# Designing a minibinder against L-threonylcarbamoyladenylate synthase

The target is a bacterial L-threonylcarbamoyladenylate synthase.

Target sequence: MPVWKVDPVHFDPEMLDEAASVLRGGGVLIYPTETLYGLGGKPVQNVVDRVYRIKGRTASKPLPLVAEDMDAVRAAVALWPSSAEKLAKKFWPGPLSLLLHAAPHLPPTLHGRTGRIAVRISPHPVARALSSAAGGLLISTSANPAGQPPSHDPDGISGELISKVDGMVDAGLLPGGPPSTIVDVTVVPPRIVRTGCVPVERVMEVITR

Starting binder sequence: MSDREEAMEYLELAMSFYEDEGPSPKQAFKELMKLIKLQKKFLKKNGLDEFIEALEEVMKAEKKEIKKEQ

Here is the predicted structure of the unmutated complex.
């Protein structure tokens, strides 16, 4: 399977043309994000099912998403509450994900039939470009088998995992650190469901009641 | 939905997000306990005392189940 090495500072956007073609064809890629390597493809039924099989996790749980821009986010959600607006204005692009009511056209297995998706606008230029190529939304789970830690180093990604995907975009060593913070804005007041890069205290400062 | 049902849903959802990032169930549970402690005052201030009490009860039960599986 192909490996596309890019310099995240000086990459030619055309270097992603082959990776984009794989995504449009319904392929699954490993690709860089702002902290760690992600794994995913278009949020369509067969790709969702394949991502669950590759990860070896239960198919009934939400898969995180990276969106190209706010238009893509709004098209993916049934409701956009004021708490989501406040958090997005403060933290996006950035490593904070919002758990939101899924739009009805999205496959139920994408969100594990919970009716809620986790979405963010990533600041990483490769992740943004690939989400655009995927039609605005890109599945963004961590590039690790179940029970193993995620990787910020492309050399640390499991060879077994690599053998199961259709390609990898290698942007070298990433900053690492925790994954995105996840805030559930489908409830009032909002609740934080995962700690991450954005500290709980900063999220709480934005959420008002 | 009852406060217990809502607390169970929160627990299951939060645990699933932690586990997707690689930590063991024991590690994920420890991180979730820290998270609950950090936001507890905010949730109580906003009228969710009963939700928090139910959540603490389901967390105690889950802690026992994790210990048994070792």
């Amino acid at each position: 399977m192909p490996v596309w090495k890019v310099d995240p500072v000086h990459f030619d956007p055309e270097m992603l043309d082959e990776a984009a073609s794989v995504l449009r064809g319904g392929g699954v890629l490993i690709y860089p994000t702002e902290t760690l390597y992600g794994l995913g493809g278009k949020p369509v039924q067969n790709v969702v099912d394949r991502v669950y099989r590759i990860k070896g996790r239960t198919a009934s749980k939400p898969l995180p998403l990276v969106a190209e821009d706010m238009d893509a986010v709004r098209a993916a959600v049934a409701l956009w509450p004021s708490s989501a607006e406040k958090l997005a204005k403060k933290f996006w692009p950035g490593p904070l994900s919002l758990l939101l009511h899924a739009a009805p056209h999205l496959p139920p297995t994408l969100h594990g039939r919970t009716g809620r998706i986790a979405v963010r606008i990533s600041p990483h230029p490769v992740a943004r470009a690939l989400s655009s190529a995927a039609g605005g939304l890109l599945i963004s789970t961590s590039a690790n088998p179940a029970g193993q830690p995620p990787s910020h180093d492309p050399d640390g990604i499991s060879g077994e995992l690599i053998s199961k995907v259709d390609g990898m975009v290698d942007a070298g060593l990433l900053p690492g650190g925790p994954p995105s913070t996840i805030v559930d804005v489908t409830v009032v007041p909002p609740r934080i469901v995962r700690t991450g890069c954005v500290p709980v205290e900063r999220v709480m400062e934005v959420i008002t009641r | 939905m009852s406060d217990r049902e809502e607390a169970m849903e929160y627990l299951e959802l939060a645990m699933s997000f932690y586990e997707d990032e690689g930590p063991s169930p024991k590690q994920a549970f420890k991180e979730l306990m820290k998270l609950i402690k950090l936001q507890k005052k905010f949730l109580k201030k906003n009228g969710l005392d009963e939700f928090i009490e139910a959540l603490e009860e389901v967390m105690k039960a889950e802690k026992k189940e994790i210990k048994k599986e070792q």

All structures and changes in binding described here are computational predictions, and none has been confirmed by measurement.

## Round 1: E21I and L35W

If the binder carrying E21I and L35W is tested, it should come out far behind the incumbent, here the starting design. Binder E21, in helix 1, forms a salt bridge with target R194, whereas the uncharged isoleucine keeps only the contact with target P179. In helix 2, L35 lies along the target segment from I192 to T195. The bulkier tryptophan reaches target V200 but gives up V193 and R194. Either the missing charge or the altered fit could be responsible, and both substitutions are discarded.

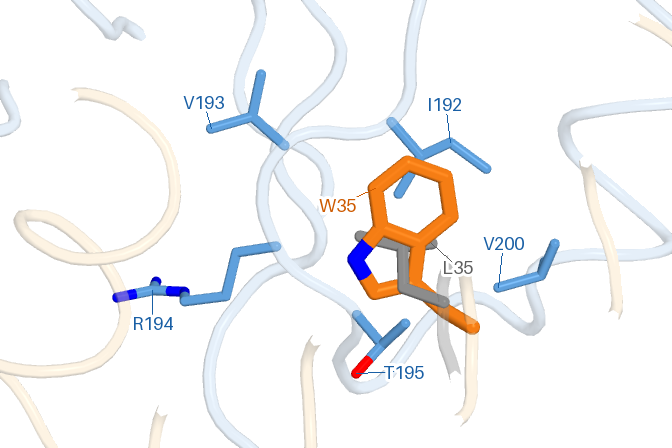
L35W beside target I192, V193, R194, T195 and V200, with the old side chain in gray, the new one in orange and target residues in blue. Only one of the repeated predictions is pictured each time, with dashes for its possible hydrogen bonds; some don't hold up in repeat predictions, and the text doesn't count them.

## Round 2: E31Y, Q39Y and F51D

Our model estimates that E31Y, Q39Y and F51D together sharply diminish binding. In helix 2, the new Y31 only grazes target T195, while Y39 preserves the glutamine's hydrogen bond to the target I192 backbone and adds contact with R191. In helix 3, F51 rests against that same arginine, but aspartate makes no lasting contact despite its complementary charge. Binder L35 also loses target R194 and T195, so the damage may extend beyond the substituted sites.

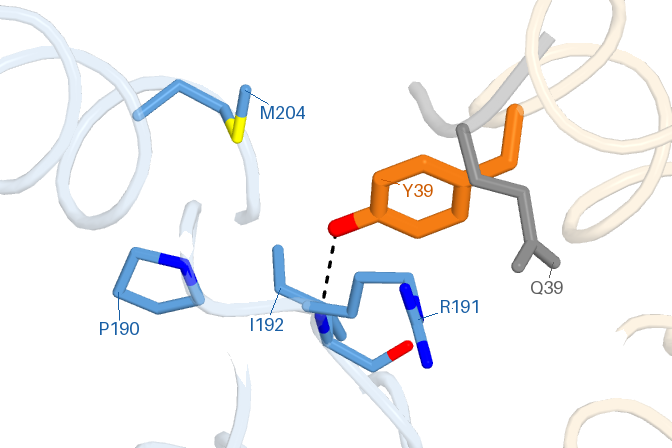
Q39Y near target P190, R191, I192 and M204, with the old binder superimposed on the new pose.

## Round 3: Y10L, L13F and N46V

The model suggests that Y10L, L13F and N46V leave affinity far lower than before. Binder Y10, in helix 1, hydrogen-bonds to the target I192 backbone and touches V193. Leucine has no hydroxyl to offer and meets only target R191. F13 extends the leucine's contacts to target T114 and R116, while V46, in helix 2, has little of the asparagine's hold on target P189. Binder F17 also loses its backbone hydrogen bond to target R194. The lost polar bonds plausibly outweigh the added nonpolar contact.

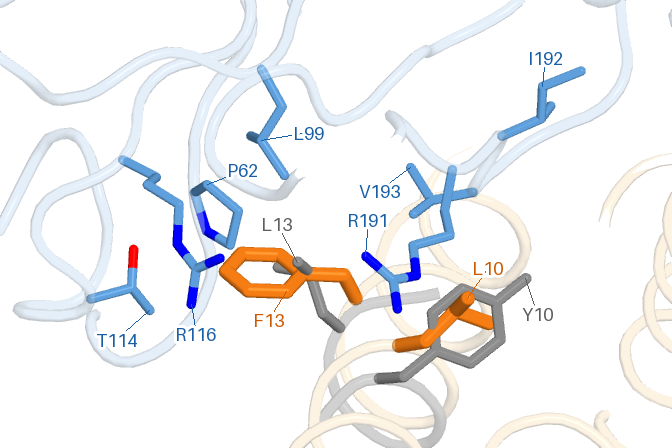
L13F and Y10L among target P62, L99, T114, R116, R191, I192 and V193.

## Round 4: F17Y and F42Y

Bearing F17Y and F42Y, the binder is predicted to bind more strongly. Each substitution adds a hydroxyl to an existing ring. In helix 1, Y17 stays in the hydrophobic patch of target P62, L99, A118 and I182 and keeps its backbone hydrogen bond to R194, although its packing with V193 and R194 lapses. In helix 2, Y42 retains target P189, M204 and I207, reaches T208 and hydrogen-bonds to the P190 backbone.

That new bond is an attractive explanation, but neither substitution is tried alone. Both are carried forward into the new incumbent.

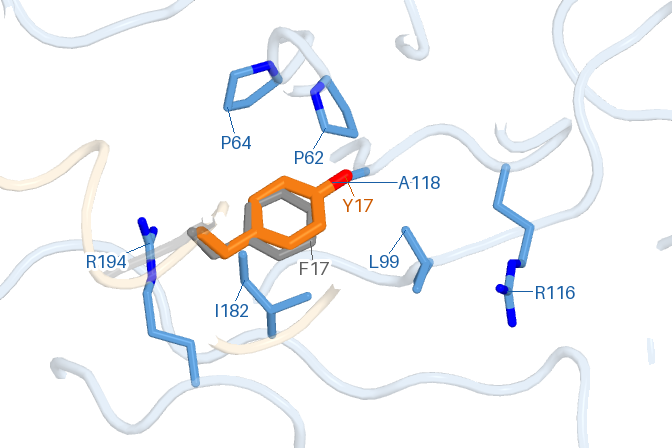
F17Y among target P62, P64, L99, A118, I182 and R194.

## Round 5: E6D, D20N and E21L

The prediction for the E6D, D20N and E21L variant is that it binds much worse. All three sites lie in helix 1. The shorter D6 still pairs with target R191. Binder D20, however, has a salt bridge to target R57 and hydrogen bonds to T141 and S142, and neutral asparagine keeps none of them. L21 loses target P179 and the R194 salt bridge, merely brushing R209. Removing both acids probably releases this end of the helix from a positively charged site.

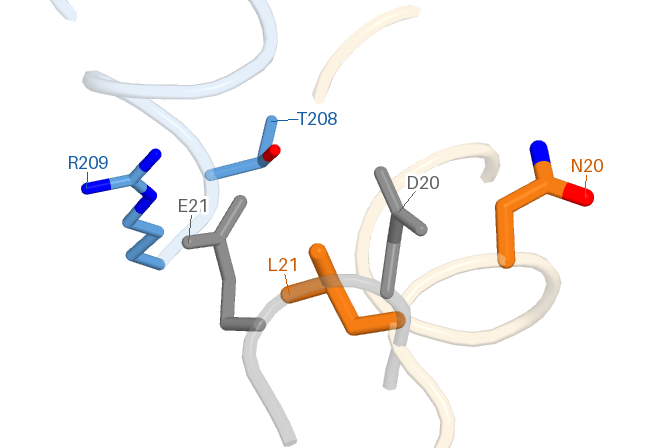
D20N and E21L with target T208 and R209, the old binder superimposed on the new pose.

## Round 6: S16F and F51A

Should the binder carry S16F and F51A, its predicted affinity will fall steeply. In helix 1, phenylalanine keeps the serine's contact with target K61 and adds P62, but nearby binder D20 loses its hydrogen bond to target T141. A51 no longer reaches target R191. Crowding at position 16 is possible, although this is also the second large loss to accompany removal of the F51 ring.

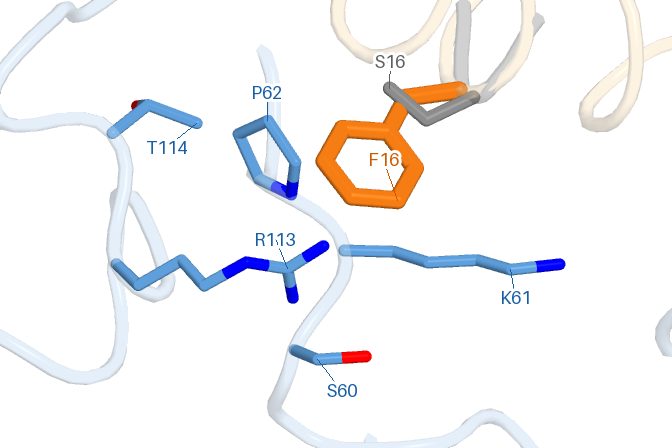
S16F near target S60, K61, P62, R113 and T114.

## Round 7: D20E, E21A and L43F

If D20E, E21A and L43F are tested together, the design should come out ahead of the incumbent. Glutamate at position 20 keeps the charge and reaches one methylene farther. It lies against target R57, P64 and T141, retains the hydrogen bonds to T141 and S142, and adds one to the S142 backbone. Its salt bridge moves from target R57 to R194, taking over the role of binder E21, while A21 still touches target P179. In helix 2, F43 settles against target R191, which leucine scarcely reaches.

One well-placed acid thus appears able to replace two, though the new ring may share the credit. All three substitutions join the incumbent.

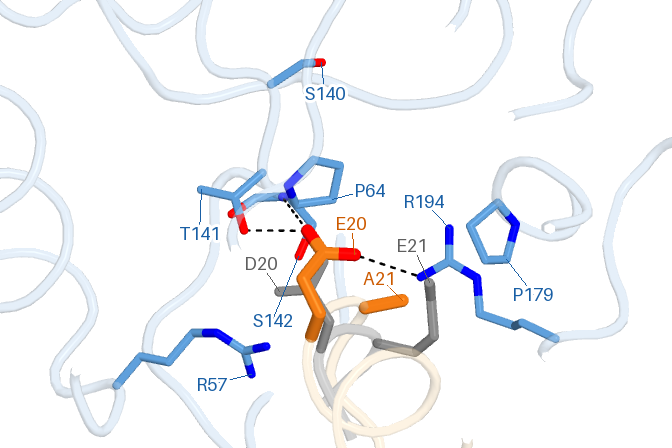
D20E and E21A among target R57, P64, T141, S142, P179 and R194.

## Round 8: S16A and L48K

Our model estimates that S16A and L48K make little difference to binding. Binder S16 hydrogen-bonds to target R57 through its backbone, so alanine preserves that bond along with the K61 contact. In helix 3, lysine touches target P189 as leucine does, presumably through its methylene groups. The incumbent stands.

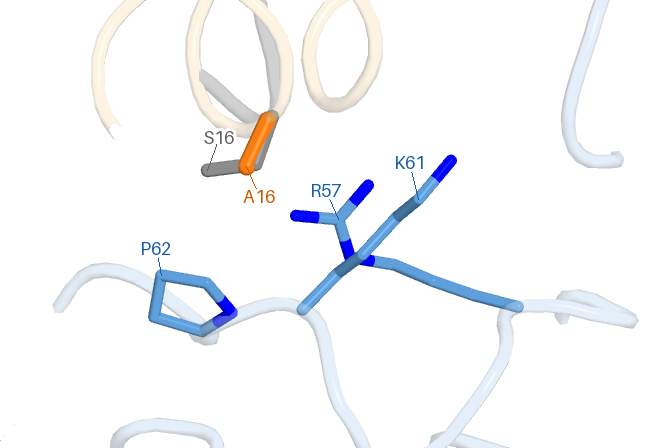
S16A beside target R57, K61 and P62.

## Round 9: L13V and K45E

The model suggests that L13V and K45E leave affinity roughly where it was. The smaller valine exchanges contact with target T114 for V193, suggesting some freedom at position 13. Binder position 45 has no persistent target contact with either charge. Neither substitution is adopted.

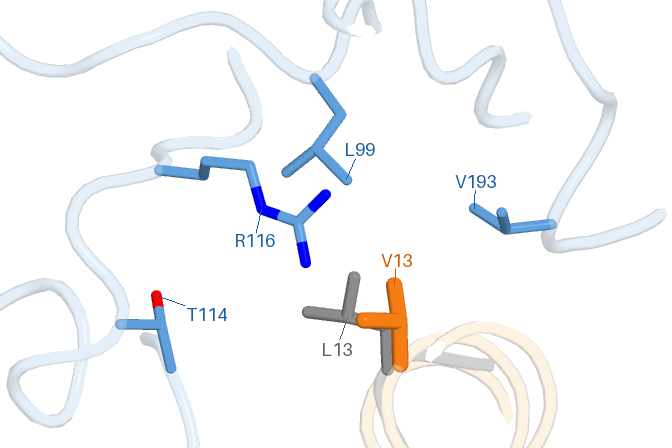
L13V near target L99, T114, R116 and V193.

## Round 10: S24T and L48K

Bearing S24T and L48K, the binder is expected to bind with essentially unchanged strength. Position 24 lies in a binder loop, where serine makes no stable contact and threonine only skims target G147. K48 again maintains the contact with target P189, which apparently does not require leucine. The incumbent is retained.

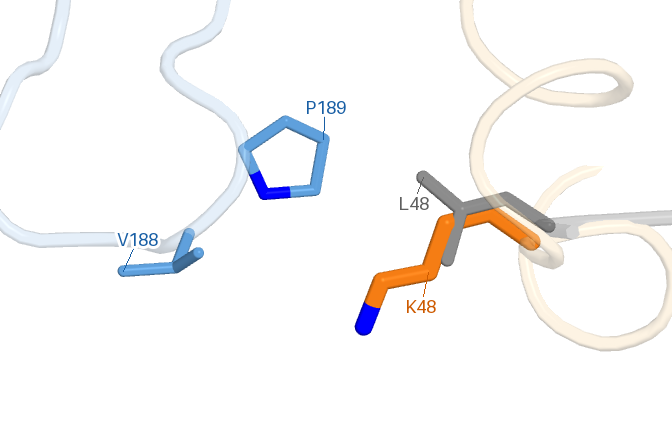
L48K beside target V188 and P189.

## Round 11: E9D and S16A

For the E9D and S16A variant, the forecast is about the same binding. In helix 1, aspartate loses the glutamate's packing against target R116 but keeps the salt bridge, so the shorter acid seems sufficient. A16 once more preserves the contacts with target R57 and K61. Neither change is carried forward.

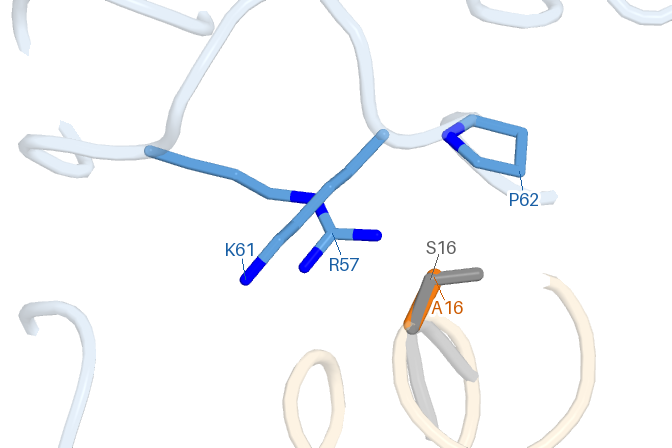
S16A with target R57, K61 and P62.

## Round 12: A14M, A21T and F43K

Should the binder carry A14M, A21T and F43K, its computed affinity will drop sharply. In helix 1, M14 and T21 touch the same target residues as the alanines they replace, V193 and P179 respectively. K43 loses target R191, where a positive charge is a poor substitute for an aromatic face. Binder E9 also loses its salt bridge to target R116. Charge repulsion or extra bulk at the alanine sites could explain the decline.

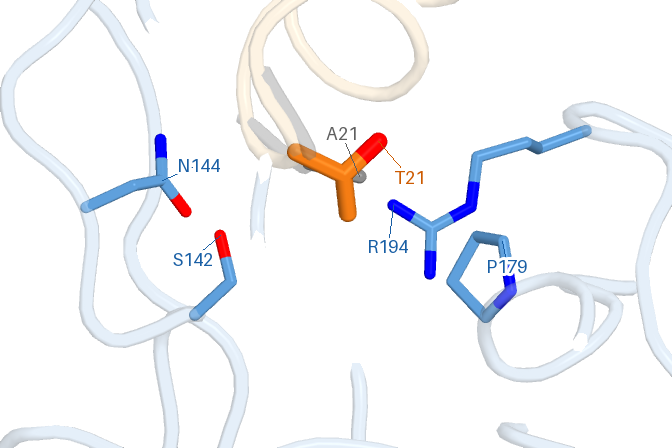
A21T near target S142, N144, P179 and R194.

## Round 13: Y10V, Y18F and N46D

If tested, the design with Y10V, Y18F and N46D should finish well behind the incumbent. V10 forfeits the hydrogen bond to the target I192 backbone and hardly reaches R191. Also in helix 1, F18 still lies against target R194 but lacks the tyrosine's hydrogen bonds to T195. D46 loses target P189. The tyrosine hydroxyls look valuable, although positions 10 and 46 change together both here and in round 3, so their effects cannot be separated.

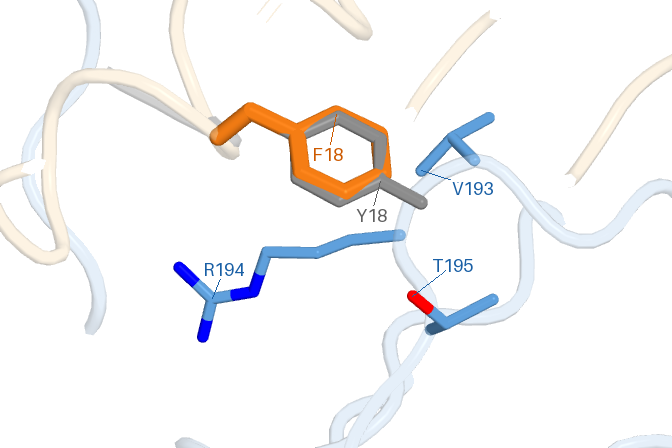
Y18F beside target V193, R194 and T195.

## Round 14: S16A, M33K and K64E

Our model estimates that S16A, M33K and K64E have no appreciable effect on binding. This time A16 loses the backbone hydrogen bond to target R57, while keeping K61 and gaining P62. Binder positions 33 and 64, in helices 2 and 3, make no sustained target contact before or after, which probably explains their tolerance. The incumbent remains.

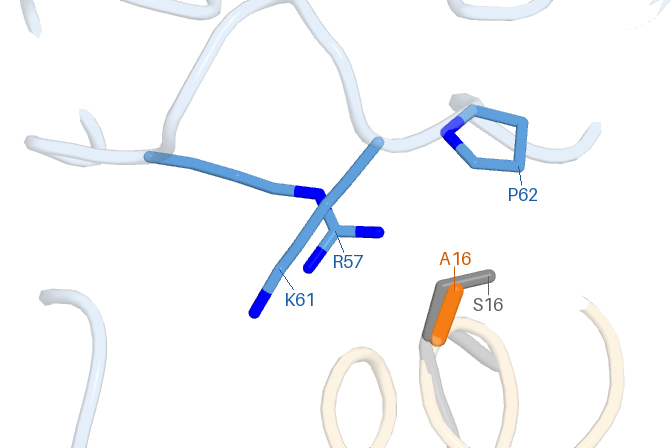
S16A near target R57, K61 and P62.

## Round 15: E6H and A21S

The model suggests that E6H and A21S leave affinity near its previous level. Histidine gives up the salt bridge to target R191 and makes only glancing contact, so that ion pair appears dispensable. Serine, nearly as small as alanine, still meets target P179. Neither substitution is kept.

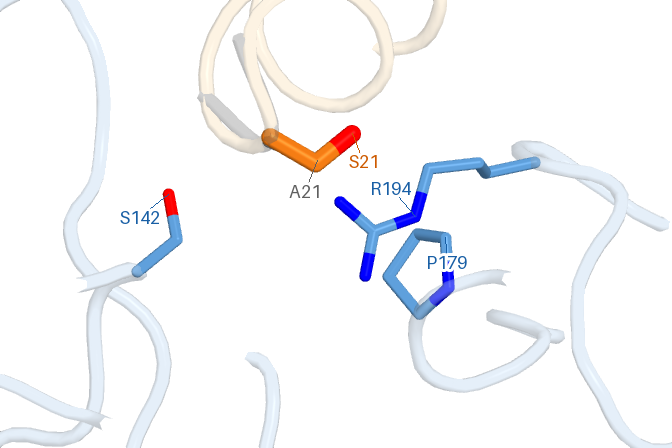
A21S near target S142, P179 and R194.

## Round 16: A14Q and L35D

Bearing A14Q and L35D, the binder is predicted to bind less strongly. Q14 keeps the contact with target V193 and gains hydrogen bonds to the backbone of I192 and V193. D35, however, retains only T195 from the target segment that leucine covers, and binder E9 again loses its salt bridge to target R116. Replacing a well-fitted hydrophobic side chain with a charge plausibly costs more than the new bonds return. Both substitutions are discarded.

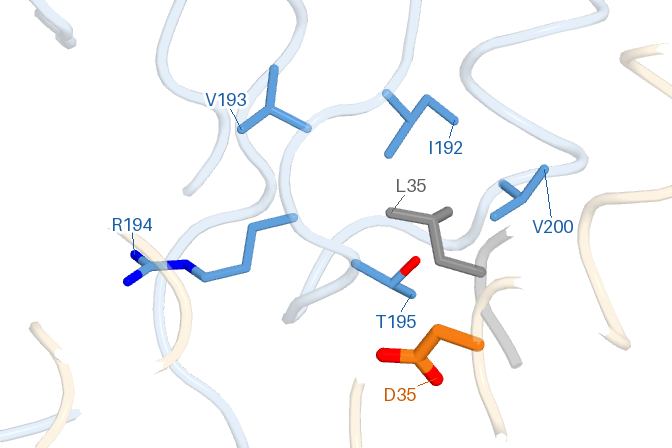
L35D beside target I192, V193, R194, T195 and V200.

## What the target wants from a binder

The best design is the incumbent from round 7, which carries F17Y, D20E, E21A, F42Y and L43F. It is predicted to bind better than the starting design, and its interface is modelled with confidence.

Final binder sequence: MSDREEAMEYLELAMSYYEEAGPSPKQAFKELMKLIKLQKKYFKKNGLDEFIEALEEVMKAEKKEIKKEQ

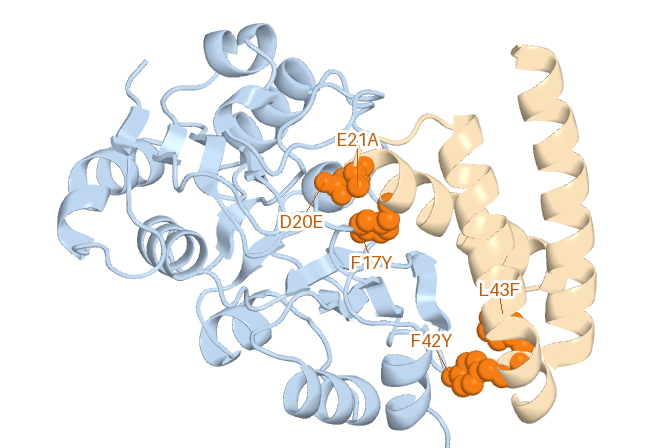
The final complex, with the target in pale blue, the binder in pale orange and the side chains that differ from the start as orange spheres.

The predictions favor a binder that covers the target stretch from P189 to T195 with nonpolar surface and hydrogen-bonds to its backbone. Tyrosines at binder positions 10, 18 and 42 do both, L35 lies along the segment, and Q39 bonds to target I192. Aromatic rings suit positions 43 and 51, against target R191, and position 17, in the patch around target L99 and I182. The preferred polar anchor is glutamate at position 20, reaching target T141, S142 and R194, with a small alanine or serine beside it at 21.

Binder positions 6, 9, 13, 16, 24, 33, 45, 48 and 64 each tolerate at least one replacement with little predicted effect. The predictions argue against stripping the acids from both 20 and 21, removing the interface tyrosines or the rings at 43 and 51, enlarging position 14, and placing phenylalanine at 16 or either tryptophan or aspartate at 35. Because every round combines substitutions, these preferences for individual positions remain inferences.